The target is the type IV secretion protein Rhs from Acinetobacter baumannii, or possibly one domain of it. The site combines an exposed β-strand, the nonpolar and aromatic side chains around it, and a neighboring helix bearing arginines.

Target sequence: MGGDNVYAYAPNPVSWIDPLGLSTTNQIRRDSTKGDKEFSTNRAARREAMRQACIPTSQSYTSSLKFMGNDSSGKPMYIENIKINGSGKQYNDKLQLHPQGHVFKDKNPVEYEKPHYHVVKNGVKQDGHLTYDNGNARSTNKYRGDDHKC

Starting 74-residue minibinder: QFTIRISEANPLETRRDLLAGPRERPEGIDREFLRGVFEDTISNPDHRDLVLRTLDALAAGDVAAAERIIDAAQ

Folding the sequences together gives this model.
Amino acid sequence: MGGDNVYAYAPNPVSWIDPLGLSTTNQIRRDSTKGDKEFSTNRAARREAMRQACIPTSQSYTSSLKFMGNDSSGKPMYIENIKINGSGKQYNDKLQLHPQGHVFKDKNPVEYEKPHYHVVKNGVKQDGHLTYDNGNARSTNKYRGDDHKC
Amino acid sequence: QFTIRISEANPLETRRDLLAGPRERPEGIDREFLRGVFEDTISNPDHRDLVLRTLDALAAGDVAAAERIIDAAQ
């Protein structure tokens, strides 16, 4: 009775440690940038990026995802091109996508950005991040419906 | 670099693209994002199921399984 307590000697049984690693990492989200908007789904973020790039969102389209390599943290980068199926009209190089965001390991604490789109206008990447969460549930769009001049 | 064309109208195009660049560069696969795009763009359930299962295999690094899924459908 009383001897060494076996469960006390251990440790962290697997159930005590969250092995899914709620990676309660020492990461903080990078400060917002002018033009940032948040969406609950990638679909909502993509549709807003298309609206800002003056790409029709209500017509059948083909999405072409060009993998551009990884950033310095190993996170993938894409360009997403859109072709409207009916008209064949092509919208290229207007949507940049970072589906795993960015991690800035050179910061203390480490900083991150959520998954997001940037719109490219006249060859210039716009600073606003159109961010989204990992869920696939339909989201409600929560922005004011700002007028976008096309 | 590689390109994945995601099209209801040309499902063979999507299948070929999945077995080209992504097979060689699996680090470019974002499973959850691509799943969302496939579900938004592809309405045919057989085509959608096929590309989603192929994507899952590629994201797990199991290229042989991805090839078998595509081959079994042809």

All structures and binding effects described here come from computational prediction, and none has been measured.

In the starting design, binder F2, I4 and I6 pair through backbone hydrogen bonds with target F67, L65 and S63. A binder loop passes target Y78 and P99. From the binder's second helix, F33 rests against target N42, L65, L97 and P99, while D40 forms salt bridges with target R43 and R46. Each variant is made from the best design so far, called the working design, and compared with it. All substitutions are in the binder.

E27Q+F33A is predicted to bind more weakly. Loop residue E27 only grazes target F67, N70 and P76, whereas F33 covers a largely nonpolar patch. Alanine probably leaves that patch underfilled, but the variant has no reliable binding pose, and the two effects cannot be separated.

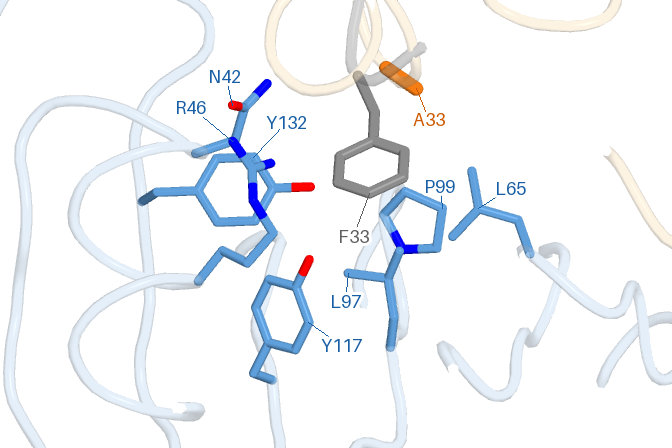
F33A overlaid on the earlier pose near target L65, L97 and P99, with the old side chain gray, the new one orange and target residues blue. Each close-up shows one of several predicted models, with close polar atoms joined by dashes; only those that persist from model to model count as bonds in the text.

S7G+F33V is also predicted to impair binding, and its placement is uncertain. Glycine removes the side chain that meets target T62 just beyond the binder's strand. Valine keeps position 33 nonpolar, but may be too short to span the patch.

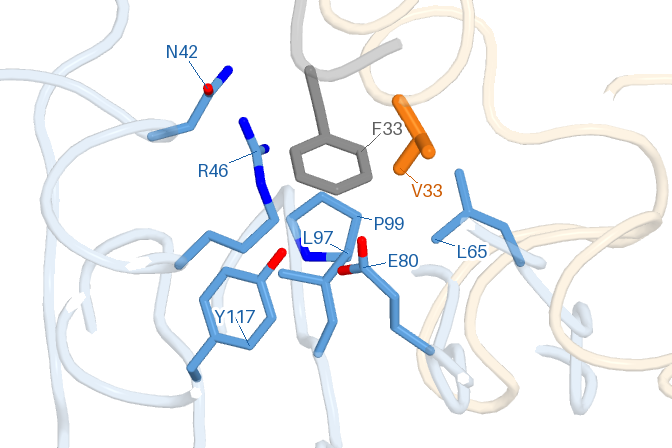
F33V overlaid on the earlier pose near target N42, L65, L97 and P99.

With S7V+F33L, predicted binding is weaker, again without a dependable pose. Leucine retains much of phenylalanine's nonpolar reach, while valine puts a branched, nonpolar group where serine meets target T62. Either could be responsible, and the starting design stays in place.

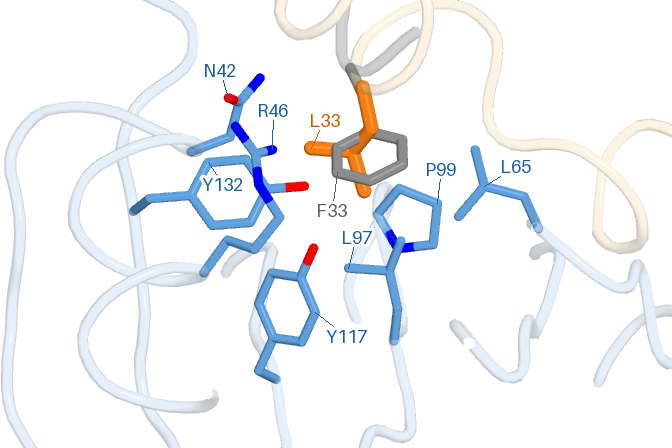
F33L overlaid on the earlier pose near target N42, L65, L97 and P99.

F33M+G36N+T41V is predicted to bind much more tightly and becomes the working design. Flexible M33 keeps the contacts with target L65, L97 and P99 and trades N42 for Y78. N36, replacing a glycine that hardly reaches the target, takes up the contact with N42 and hydrogen-bonds to target N134. V41 packs against target Y61, which threonine only brushes, and binder D40 gains packing with target R46 and a salt bridge to R47. The whole helix face seems to fit better, though no one substitution can take the credit.

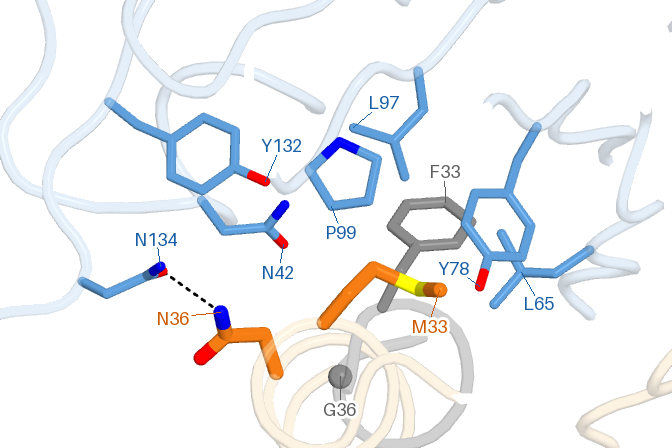
F33M and G36N with target N42, L65, Y78, L97, P99 and N134.

E13Q is predicted to improve binding and is carried forward. It removes a negative charge from the binder's first helix, where neither residue makes a lasting contact with the target. The contacts do not explain the gain.

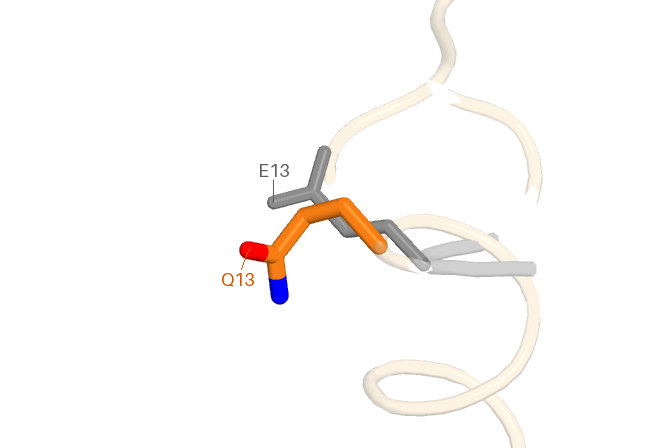
E13Q, with no target residue close enough to be drawn.

R5K+S7E+G28E+V41E is predicted to bind far more weakly and yields no trustworthy pose. The change at position 5, which skims target S63 and S64, is conservative. The others put negative charges at existing contacts: S7 with target T62, the G28 backbone with target Y78, and V41 with target Y61. Burying a carboxylate or losing glycine's freedom in the loop could each be costly.

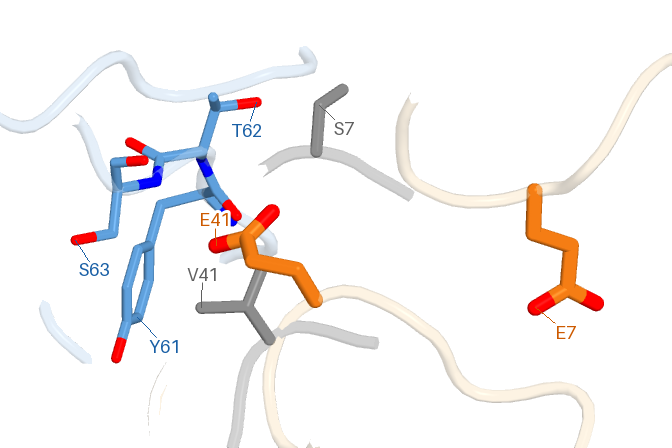
V41E and S7E overlaid on the earlier pose near target Y61, T62 and S63.

Tighter binding is predicted for E32D+M33L, and both substitutions enter the working design. D32 still touches target N134, and L33 meets the same target residues as methionine: L65, Y78, L97 and P99. Leucine may fill this space with less loss of flexibility, although the shorter acid could also contribute. Leucine is evidently acceptable here, so the earlier S7V+F33L result may reflect S7V or the different neighbors on the helix.

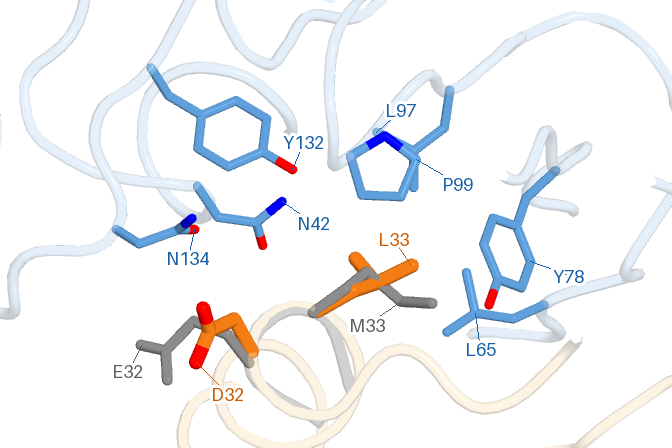
M33L and E32D with target L65, Y78, L97, P99 and N134.

V37I leaves predicted binding essentially unchanged and is not kept. Both side chains lie against target L65 from the second helix. Binder I6 loses its packing on L65 while binder R25 gains contact with target F67, so the extra carbon appears to redistribute contacts without net benefit.

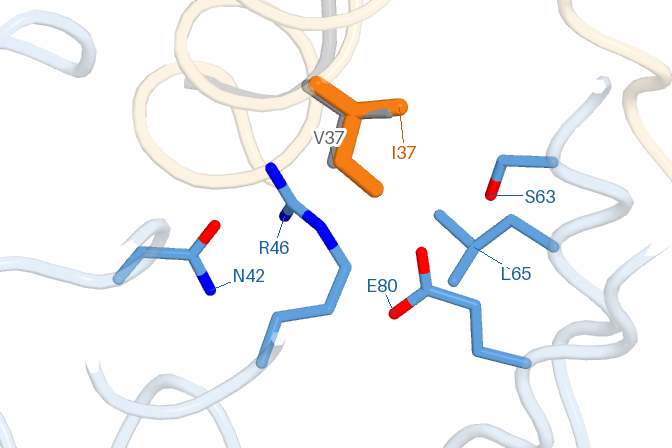
V37I with target N42, R46, S63 and L65.

Q1D+F2Y+D30M is predicted to impair binding severely, leaving the pose unresolved. Q1 and F2 rest on target M68 and F67, and the substitutions add a charge and a hydroxyl there. In the working design, D30 packs against target Y78 and P99 and hydrogen-bonds to Q100 and, through its backbone, to Y78. Methionine cannot reproduce aspartate's polar side-chain interactions, which is one plausible cause.

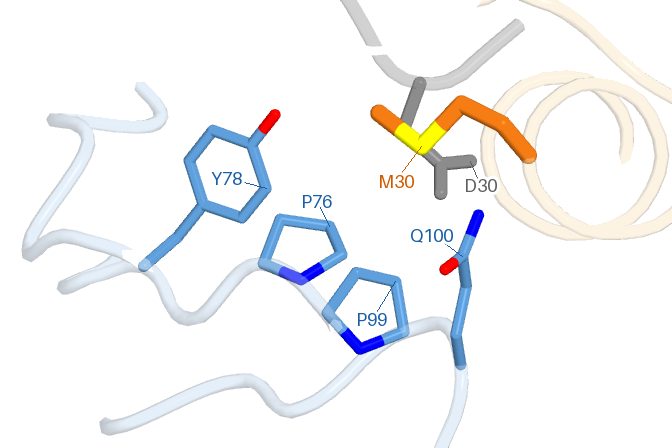
D30M with target P76, Y78, P99 and Q100.

For F2L+D40Q, much weaker binding is predicted, with no clear placement on the target. Leucine removes the aromatic ring that meets target F67. Glutamine removes the charge of D40, which lies against target R43 and forms a salt bridge with R46. Two well-matched interactions are altered at once, so their shares are unknown.

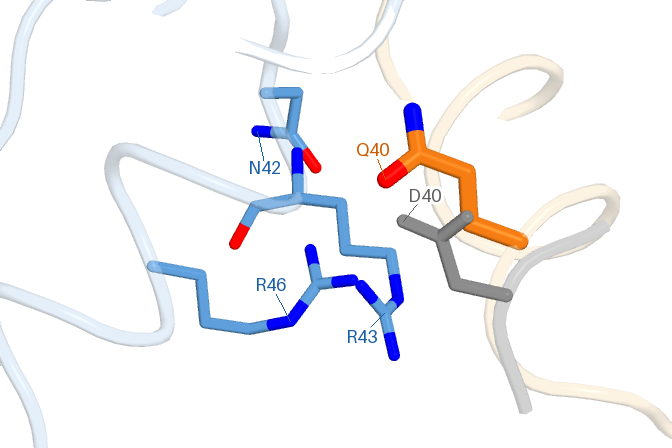
D40Q overlaid on the earlier pose near target N42, R43 and R46.

R25D is predicted to bind far more weakly. This is despite added contacts: D25 lies against target F67, which arginine barely reaches, and binder E27 gains a hydrogen bond to target N70. The charge reversal might disturb an already acidic loop, but the contacts themselves do not account for the loss.

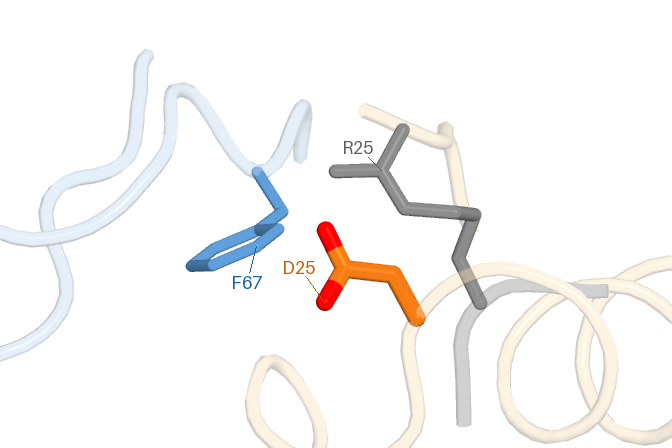
R25D beside target F67.

E27L+D30E is predicted to impair binding greatly, and the binder shifts on the target. L27 loses the contact that glutamate makes with target F67. E30 still touches target Y78 but gives up P99 and both hydrogen bonds. The bond from binder G28 to Y78 also disappears, as does packing by binder I6 and D32, and new contacts by binder F2, N36 and V37 evidently do not compensate. Since position 30 keeps its charge, side-chain length may matter there, though E27L could also drive the shift.

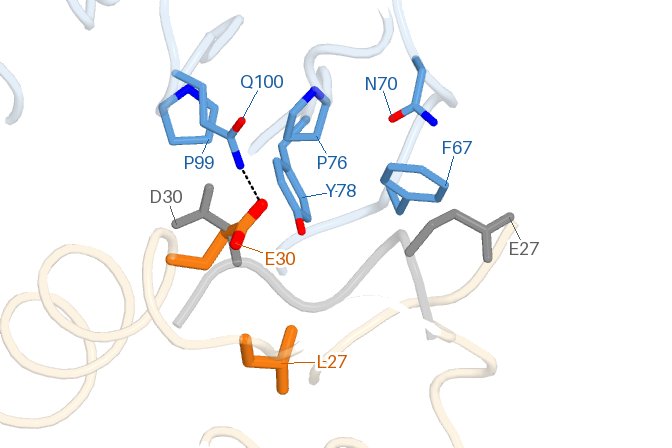
D30E and E27L with target F67, Y78, P99 and Q100.

Predicted binding is much weaker for R15M+L33V+V41E, which has no well-defined pose. R15, in the first helix, has no persistent target contact. The likelier causes are the shortened side chain over target L65, Y78, L97 and P99 and the carboxylate facing target Y61. Both V33 and E41 have appeared in earlier unfavorable combinations, but neither has been tried alone.

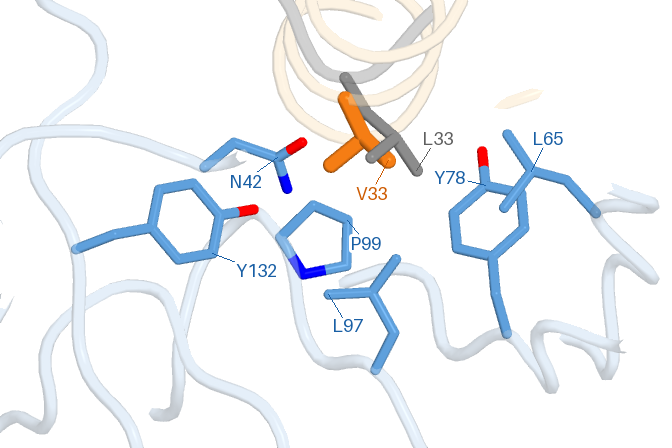
L33V overlaid on the earlier pose near target L65, Y78, L97 and P99.

E27G is predicted to impair binding sharply. Glutamate packs against target F67, and glycine makes no lasting contact. As a single substitution, this shows that the side chain matters in this design. It may cover F67, steady the loop, or both, since glycine next to G28 would add considerable flexibility.

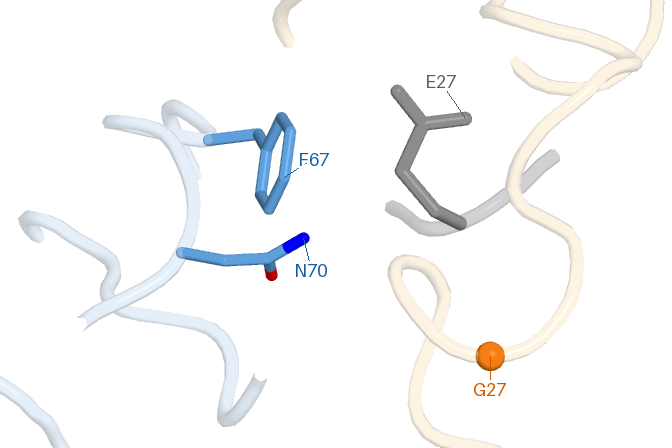
E27G near target F67 and N70.

T3V+I4N+D32P is predicted to bind much more weakly, and no credible pose emerges. T3 makes only glancing contact with the target strand, but I4 pairs with target L65, and asparagine favors a β-strand less than isoleucine does. Proline replaces the residue touching target N134 and could distort the start of the second helix. Either change might undermine the binder's shape.

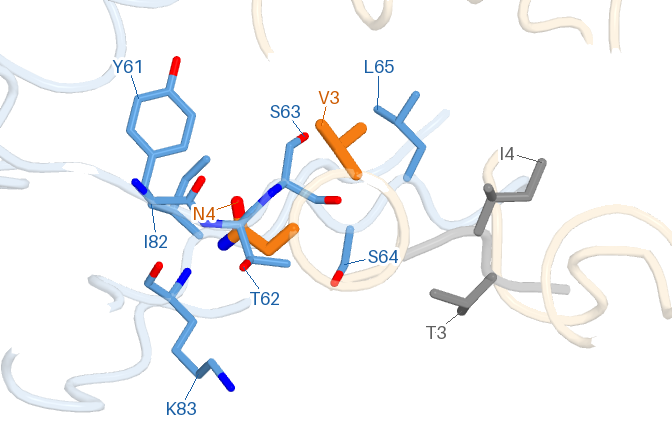
I4N and T3V overlaid on the earlier pose near target S63, S64 and L65.

Q1F+F2D+I29Y brings a large predicted loss of binding. F1 does not keep glutamine's contact with target M68, and Y29, like isoleucine, scarcely reaches target Y78. D2 preserves the backbone hydrogen bond to target F67, but its side chain packs against target K66 instead. Binder E27 also loses F67, while R25 gains it. The result suggests that strand pairing alone does not make up for losing the aromatic contact.

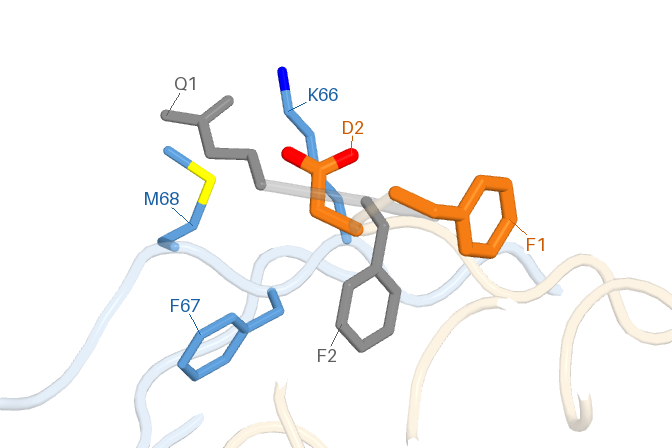
F2D and Q1F with target K66, F67 and M68.

R15A+R25D+V37I+D71E is predicted to bind more tightly and becomes the working design. I37 now reaches target R46 as well as L65, D25 lies against target F67, and binder D40 adds packing on target Y61. Binder I6, E27 and D32 lose their packing on target L65, F67 and N134, respectively. Positions 15 and 71, in the first and fourth helices, make no stable target contact before or after. Alone, R25D is predicted to be very harmful and V37I neutral, so their effects appear to depend on context. The contacts do not reveal what offsets the penalty.

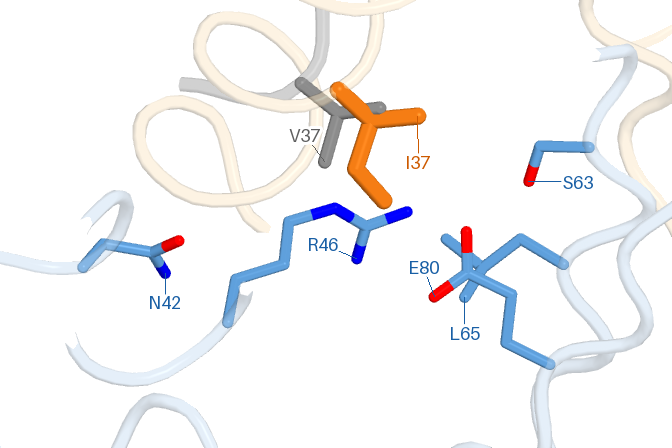
V37I with target N42, R46, S63 and L65.

This design is the best overall. It has a confidently modelled interface and is predicted to bind far more tightly than the starting design, from which it differs by E13Q+R15A+R25D+E32D+F33L+G36N+V37I+T41V+D71E.

Final sequence: QFTIRISEANPLQTARDLLAGPREDPEGIDRDLLRNIFEDVISNPDHRDLVLRTLDALAAGDVAAAERIIEAAQ

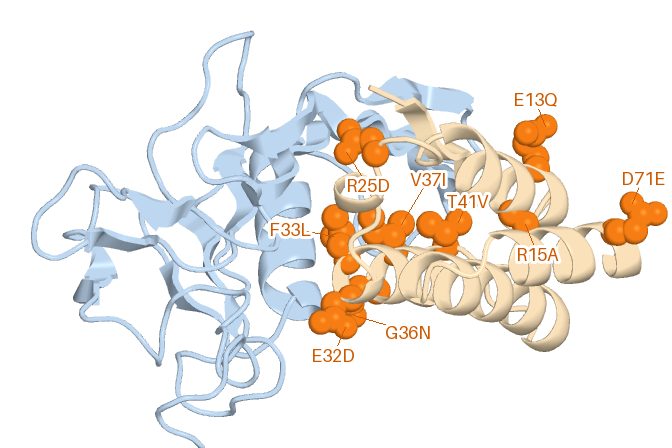
The final complex, with the target pale blue, the binder pale orange and side chains that differ from the start as orange spheres.

For this target, the predictions favor a binder strand whose positions 2, 4 and 6 pair with target F67, L65 and S63, with phenylalanine at 2 against F67 and serine retained at 7 beside T62. In the loop, they favor G28 and D30, whose backbones bond to target Y78, with the short aspartate also engaging P99 and Q100. On the second helix, they favor leucine or methionine at 33 over target Y78, L97 and P99, aliphatic residues at 34 and 37 against L65, and valine at 41 against Y61. Polar partners complete that face: asparagine at 36 beside target N42, and aspartate at 40 for R43 and R46.

The predictions disfavor glycine at binder position 27 and, without accompanying changes, aspartate at 25. On the less certain evidence of combined substitutions, they also disfavor small residues at 33, glutamate at 41, replacement of F2, D30 or D40, and residues likely to disrupt the strand or helix.